# Mutations in a minibinder against an Imm-5-like domain

The surface covered by the binder consisted of two helices and their connecting loop in an Imm-5-like domain-containing protein from Bacillota. It presented arginines, acidic side chains and exposed nonpolar groups to a 71-residue, three-helix minibinder. All structures and effects described here came from computation, and none was measured experimentally.

Target sequence: MTEGFRPSHPKIEIDDDPGIRAQIEALTGELSQQQLAKWALIIAKKALQYVDNQQKYDRQLRLAIDANELWQVNLVSGYQVRQALARLTKLSATTTSSIGAAALDCVRWAVASADADENALRASDQAIKLVNLTQPNDMVAVTAERQWQYDQLAGLAANIQQGLRRML

Starting binder sequence: GMTEEQKRRLAALVAAAKNFDLEDVDLTDEQIQELYDSFLEEVGGNETAARAGIYYAYDYFEEKIAERRRR

This is the structural model for those sequences.
């Protein structure tokens, strides 16, 4: 038997919960880009615990997250968010672990939700990559993360309906 | 047209920028805090507006650095 040589560092095979992911994707259609950004930042803030060498990235992480939060309330422009994201991205190009890189990517996609609302879902997917890296072969952990993501999103959807009722 | 808050933020940006001599837009925590404190005073304690001022300061410094490099 001849085994072919395959010198690869494999891409991480990403285990996911497709049922809950489909529920999340459907629910994102009911929310504004600003609310999806808020949701994505909730996910990204949890991922911050996995950023290695936090002192190195701390200022640019805080600035990028804050830029998106201010964009959500129309106090900074999408251009200003993109510039804050660019400063973080330039710094994150330095050497980092695969877990740290996935955490930074989660934050970067979440901040980029100011540019396009589908980037919020990409941030949620990066959080699943992070679960796969930190808790390998653990479908309970994967499903728990997706359920938590859904619960946060559903909470934001409920708050919108409650706010509309108070105005009416 | 500019709101009164936007006018105040611009004025604070210009005033604070005179204290910095930057080669690039890598503001330190101390510079950010100094800008924030200045903006907070200019906007009458409106913390959210003062935070937004930081990003207008980055825009200002980026433009000044770009102007200097074109010479």

Each mutant was built on and compared with the current lead, initially the starting design. Mutated positions always refer to the binder, and their contact partners to the target.

## Helix 3 and the loop before helix 2

Mutant 1 combined D26E, D59Y and E62D. Loop residue D26 grazed target R59 and Q60, while in helix 3, D59 hydrogen-bonded to Q80 and E62 formed a salt bridge with R87. Predicted binding was sharply reduced, and no reliable complex emerged. A bulky ring at 59 and a shorter acid at 62 may have disrupted both polar links.

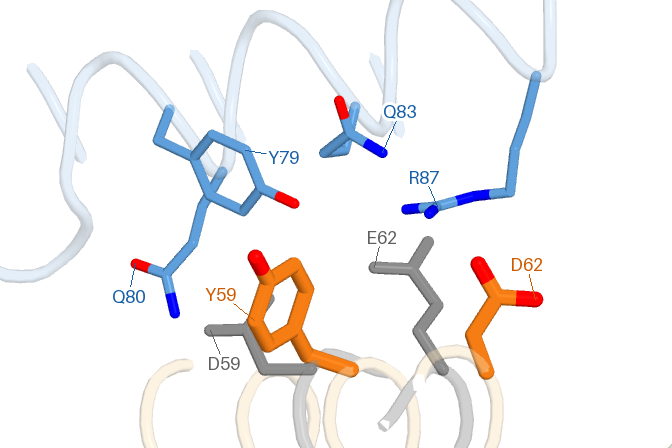
D59Y and E62D laid on the earlier pose near target Q80 and R87, with old side chains gray, new ones orange and target residues blue. Throughout, dashed lines are the polar contacts of just the one model drawn; the text counts only contacts that most of the models share.

Mutant 2 paired D26E with R51S and Y56G in helix 3. R51 formed a salt bridge with target D66 and lay against L70, whereas Y56 only brushed L75 and Q80. The set was computed to be highly unfavorable, leaving the binder's placement uncertain. Serine lacks arginine's charge and reach, and glycine could have weakened the helix.

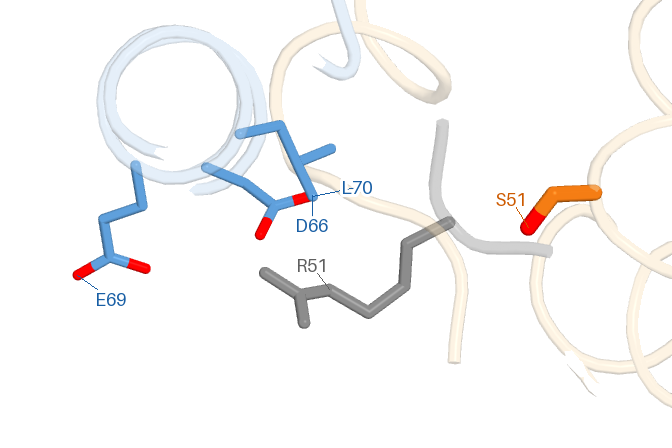
R51S laid on the earlier pose beside target D66, E69 and L70.

In mutant 3, L27I, Y58N and E62D altered a loop residue skimming target R59, a ring resting on L63 and R87, and the salt bridge to R87. Expected affinity fell steeply, with no credible pose. Both helix 3 side chains became shorter, perhaps leaving R87 without a partner.

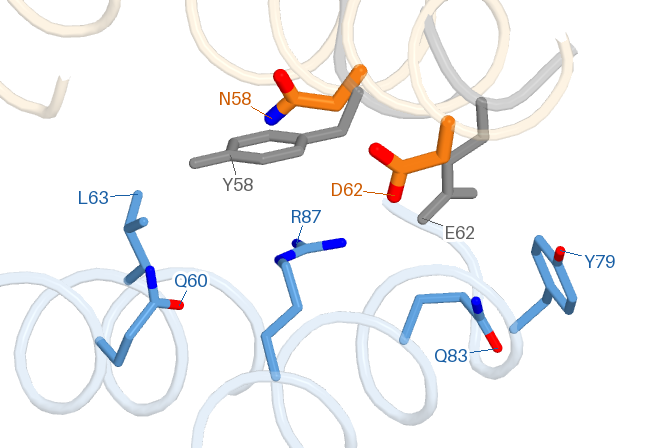
Y58N and E62D laid on the earlier pose near target L63 and R87.

Mutant 4 carried V25F, I32Y and Y58L. V25 was marginally in contact with target R87, I32 in helix 2 packed against R59 and L63, and Y58 covered L63 and R87. Predicted binding was greatly reduced. F25 remained peripheral, Y32 kept only L63, and L58 kept only R87. New hydrogen bonds from binder D26 to Q60 and from E62 to Q83 apparently could not offset the poorer packing.

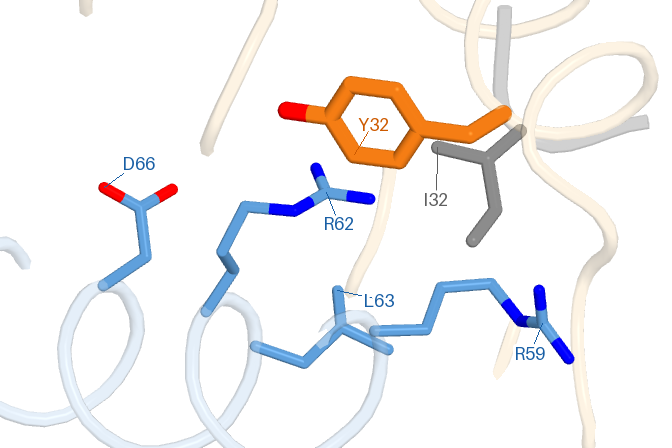
I32Y beside target R59, R62, L63 and D66.

Mutant 5 introduced T48Q, A52L and E62D. T48 sat against target L75, A52 lightly touched L70, L75 and V76, and E62 paired with R87. These mutations were computed to be strongly unfavorable and yielded no dependable pose. Leucine may have been too large for position 52, although E62D offered another explanation.

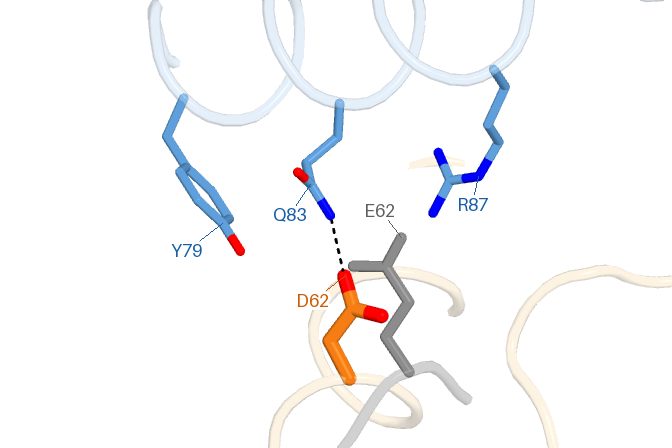
E62D beside target Y79, Q83 and R87.

## The middle of the interface and its flanking salt bridges

Mutant 6 comprised E34Q, T48L and Y55H. E34 had no persistent target contact, and T48 touched L75. Y55 nestled among target L63, A67, L70, V76 and Q80, hydrogen-bonding to D66 and the backbone of L63 and A67. Predicted binding was improved, and this mutant became the current lead.

L48 still met L75, and Q34 made no steady contact. H55 retained L63, A67, V76 and the bond to D66, but lost the other interactions. Leucine might have suited the nonpolar L75 better than threonine, but the contacts did not explain the gain.

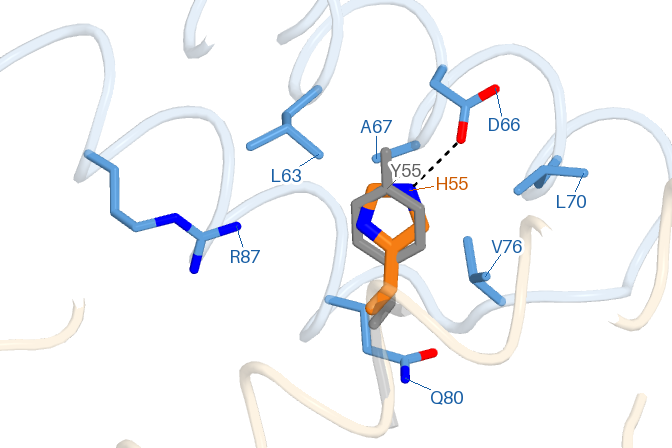
Y55H among target L63, D66, A67, L70, V76 and Q80.

Mutant 7 contained L48K, R51H and A52I. In the current lead, L48 and A52 both lay against target L75, and R51 bridged D66 and E69 while contacting L70. Expected affinity was much lower, and no convincing pose was found. Histidine, short and mostly neutral, probably could not engage both acids, while the other mutations brought charge and bulk to a nonpolar patch.

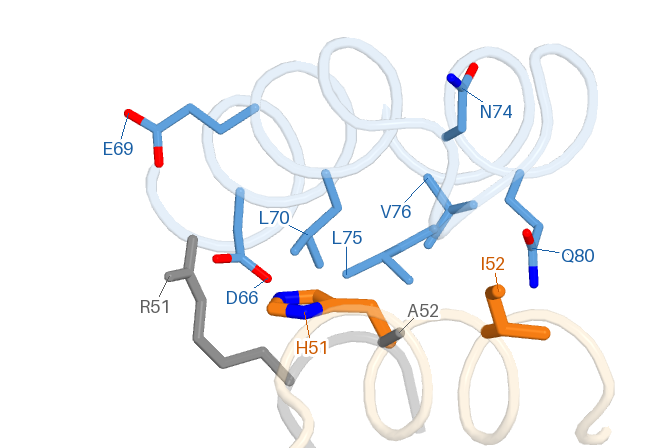
R51H and A52I laid on the earlier pose near target D66, E69, L70 and L75.

Mutant 8, with D24M, D29L and R51Q, neutralized three salt-bridging residues. D24 paired with target K90, D29 in helix 2 with R59 and R62, and R51 with D66 and E69. Predicted binding dropped markedly, and the complex could not be modelled with confidence. Loss of charge complementarity was the likely cause.

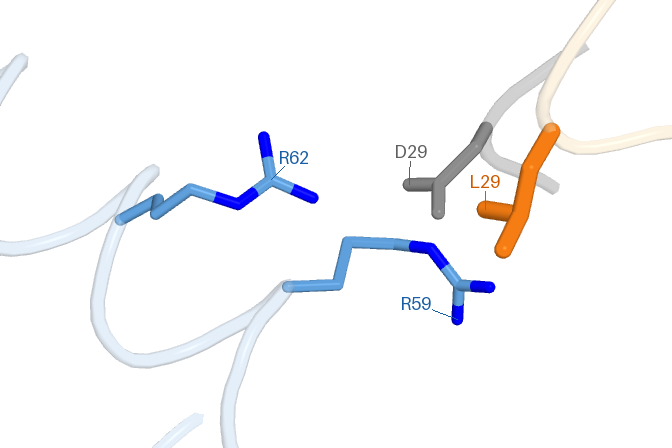
D29L laid on the earlier pose beside target R59 and R62.

D24S, L48K and Y58F made up mutant 9. The original residues contacted target K90, L75, and the L63/R87 pair, respectively. The combination was computed to be very unfavorable, with no well-defined pose. Since Y58F removed only a hydroxyl, the lysine beside L75 or the lost K90 salt bridge seemed more plausible causes, though neither was isolated.

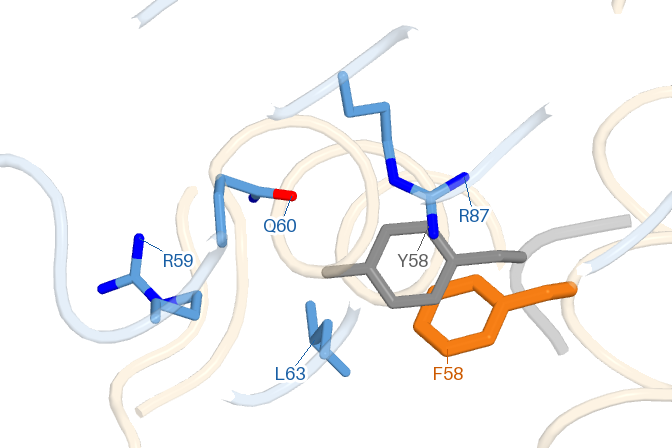
Y58F laid on the earlier pose near target L63 and R87.

Mutant 10 replaced three acids through D29T, D59G and E62K. D29 engaged target R59 and R62, D59 bonded to Q80, and E62 paired with R87. A large loss of affinity was predicted, and the binder had no reliable placement. This arginine-rich surface presumably disfavored both the removal of acids and a lysine facing R87.

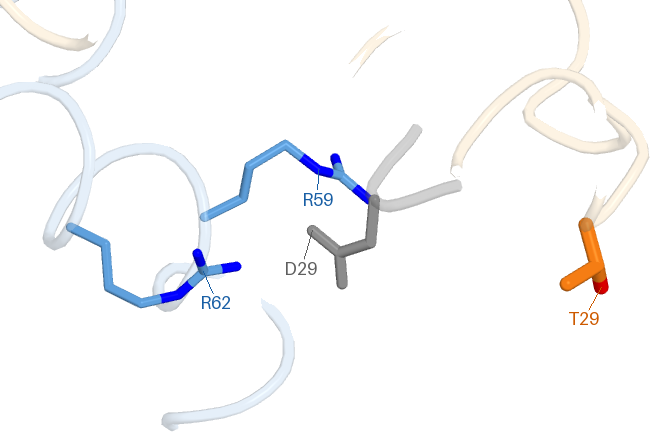
D29T laid on the earlier pose beside target R59 and R62.

## The N terminus and the charged rim

Mutant 11 carried G1M, M2L and N46D. G1 grazed target N74 and L75, M2 grazed L75, and N46 had no steady partner. The mutations were expected to enhance affinity, and all three passed into the current lead.

M1 formed a backbone-to-backbone hydrogen bond with target N74, while L2 remained marginal and D46 made no lasting contact. Replacing the flexible glycine may have settled the terminus against the target loop. The salt bridge from binder D24 to K90 disappeared, suggesting that it was dispensable.

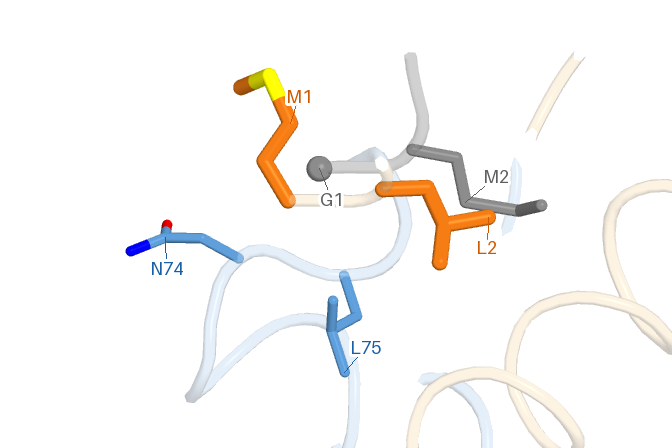
G1M and M2L beside target N74 and L75.

Mutant 12 combined M1N, D29Y and Y56E. M1 held the backbone bond to target N74, D29 bridged R59 and R62, and Y56 leaned on Q80. Predicted binding was reduced. N1 only brushed N74 and L75, and E56 hydrogen-bonded to Q80. Y29 packed against R59 and bonded to its backbone and to target D58. These neutral contacts may have been a poor exchange for the salt bridges and the terminal bond.

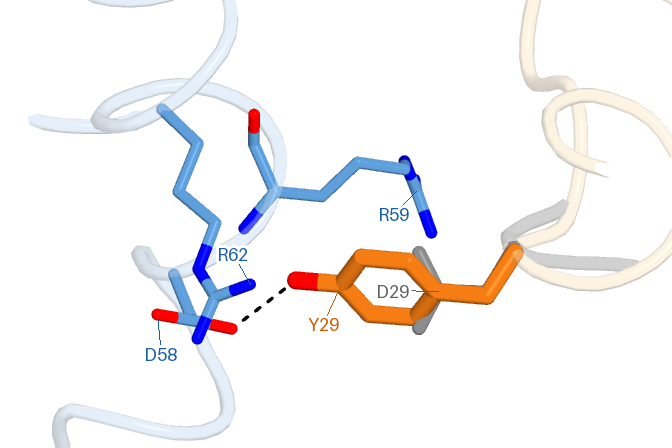
D29Y beside target D58, R59 and R62.

In mutant 13, I32L, R51G and Y56S changed the residues contacting target R59, the D66/E69/L70 cluster, and Q80, respectively. They were computed to be highly unfavorable, and no trustworthy pose resulted. Glycine at 51 removed the means of pairing with either acid and probably also destabilized helix 3.

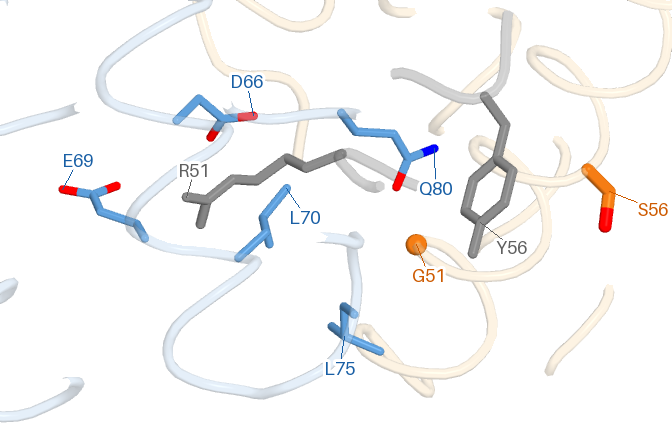
R51G and Y56S laid on the earlier pose near target D66, E69, L70 and Q80.

Mutant 14 introduced V25W, I32E and Y58M. V25 had no stable contact, I32 rested on target R59, and Y58 spanned L63 and R87. Expected affinity declined. W25 found no partner, E32 formed salt bridges with R59 and R62, and M58 kept R87 but lost L63. Binder D59 exchanged its Q80 hydrogen bond for a salt bridge with R87, against which E62 also packed. As in mutant 4, extra polar contacts seemed not to compensate for weaker coverage of L63.

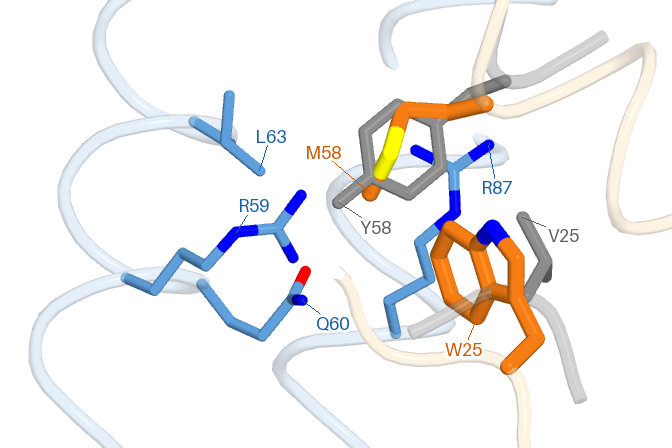
Y58M and V25W with target R59, Q60, L63 and R87.

Mutant 15 bore L48A, R51Y and Y58S, affecting contacts along helix 3 with target L75, with D66, E69 and L70, and with L63 and R87. Predicted binding was severely reduced, without a credible pose. Two packing side chains shrank and the positive charge vanished, any of which could have contributed.

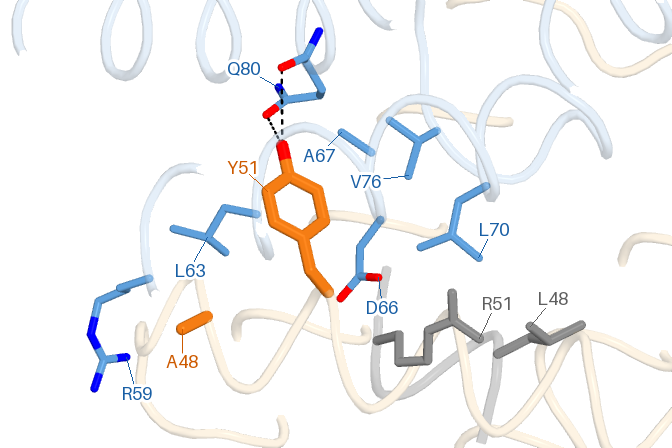
R51Y and L48A with target residues including D66, A67, L70 and V76.

Mutant 16 contained D24Y, D26Q and R51M. D24 now only skimmed target K90, D26 formed a salt bridge with R59, and R51 paired with D66 and E69. The computed effect was strongly unfavorable, and the pose was unresolved. Methionine could mimic arginine's nonpolar stem but not its charge, and glutamine likewise lacked the charge to pair with R59.

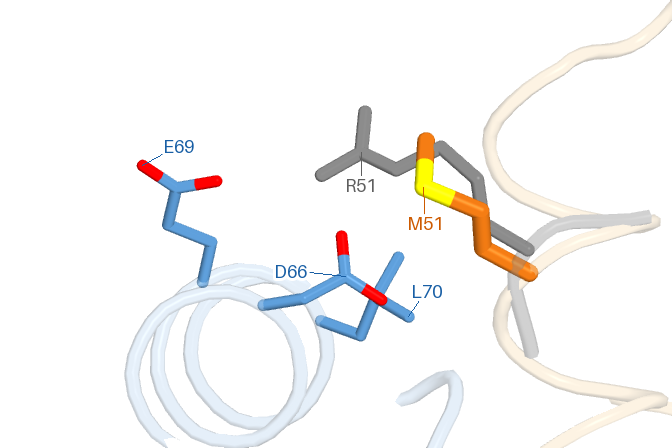
R51M laid on the earlier pose beside target D66, E69 and L70.

Mutant 17 comprised D24E, R51E and D59G, at positions lying near target K90, bridging D66 and E69, and bonding to Q80. The set was expected to reduce affinity substantially and gave no dependable complex. Glutamate at 51 would likely have been repelled by both acids, and glycine could not supply a side-chain bond to Q80.

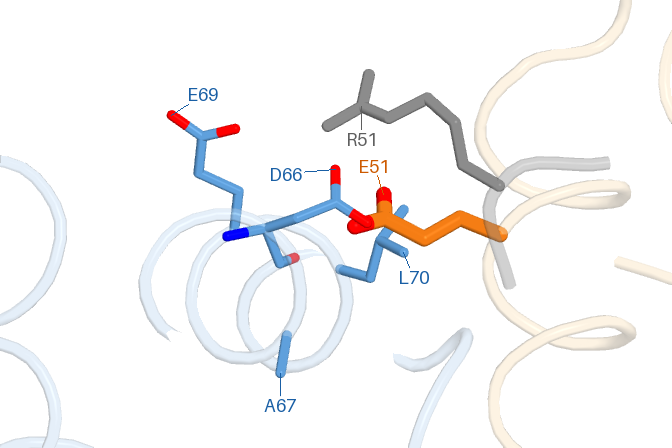
R51E laid on the earlier pose beside target D66, A67, E69 and L70.

## The helical scaffold and the patch around target L70

Mutant 18 combined L10V in helix 1 and V43L in helix 2, neither site in steady target contact, with the reversion H55Y. H55 packed against target L63, D66, A67 and V76 and hydrogen-bonded to D66. Predicted binding was improved, and the current lead acquired all three mutations.

Y55 kept those contacts, reached L70 and Q80, and restored the hydrogen bonds to the L63 and A67 backbone. Binder I32 regained L63, and Y56 bonded to the L75 backbone. Tyrosine probably filled this site more completely, which would suggest that mutant 6 gained through its other mutations. However, position 55 was never changed alone, and L10V or V43L may have adjusted the fold.

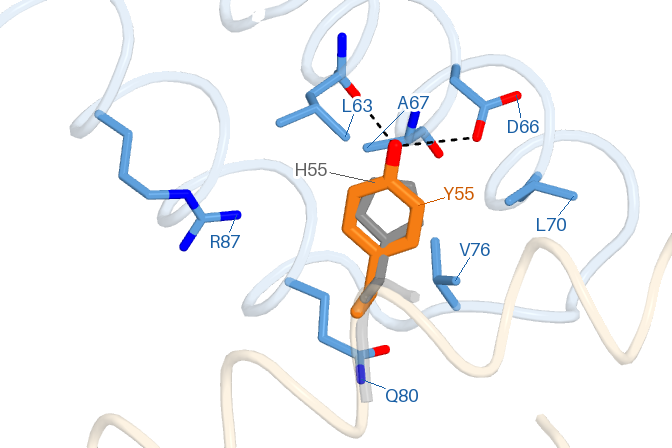
H55Y among target L63, D66, A67, L70, V76 and Q80.

Mutant 19 carried A16G, L48T and A66R. Neither alanine contacted the target consistently, while L48 lay against L75. Predicted binding was essentially unchanged, and the current lead was retained. T48 still packed against L75, G16 made no steady contact, and binder R66 just reached target Y79. Position 48 thus appeared to accept either threonine or leucine in this background.

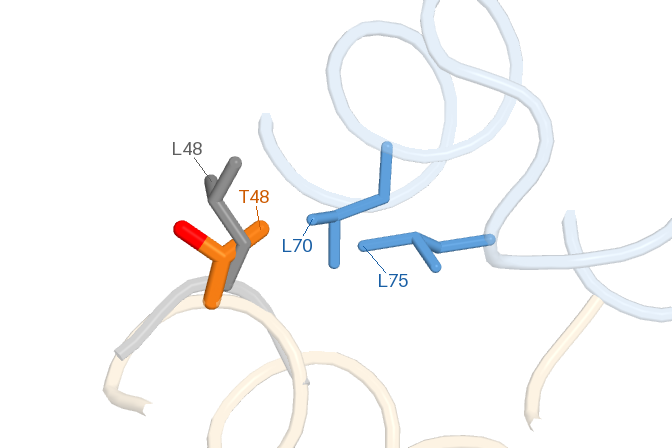
L48T beside target L70 and L75.

## The interface as a whole

Mutant 18 was the best design, with a confidently modelled interface and predicted binding far better than that of the starting design. It retained G1M, M2L, L10V, E34Q, V43L, N46D and T48L, with the original tyrosine restored at 55.

Final binder sequence: MLTEEQKRRVAALVAAAKNFDLEDVDLTDEQIQQLYDSFLEELGGDELAARAGIYYAYDYFEEKIAERRRR

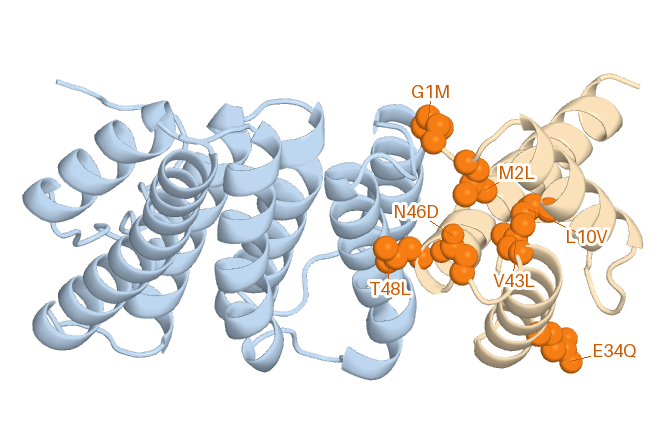
The final complex, with the target pale blue, the binder pale orange and side chains differing from the start shown as orange spheres.

Because mutations always came in threes, individual preferences remained inferences. At the center, the predictions favored an aromatic side chain at binder position 55 that could also hydrogen-bond to target D66. Tyrosine made the fullest contacts, although histidine was tolerated. I32 and Y58 covered target L63, while a small A52 and leucine or threonine at 48 met L75. Y56 lay against Q80, and M1 bonded through its backbone to N74 and packed against V76 and S77.

Around this center, the predictions favored matched charges: binder D26 and D29 facing target R59, D29 also facing R62, E62 facing R87, and R51 facing D66 and E69, with D59 hydrogen-bonding to Q80. Every mutant lacking R51 lost a reliable pose, and every replacement at 29, 58, 59 or 62 occurred in a mutant with reduced predicted binding. The results argued against neutralizing or reversing these charges, shortening E62, placing lysine or bulky groups at 48 and 52, respectively, and giving up packing on L63 for additional polar contacts.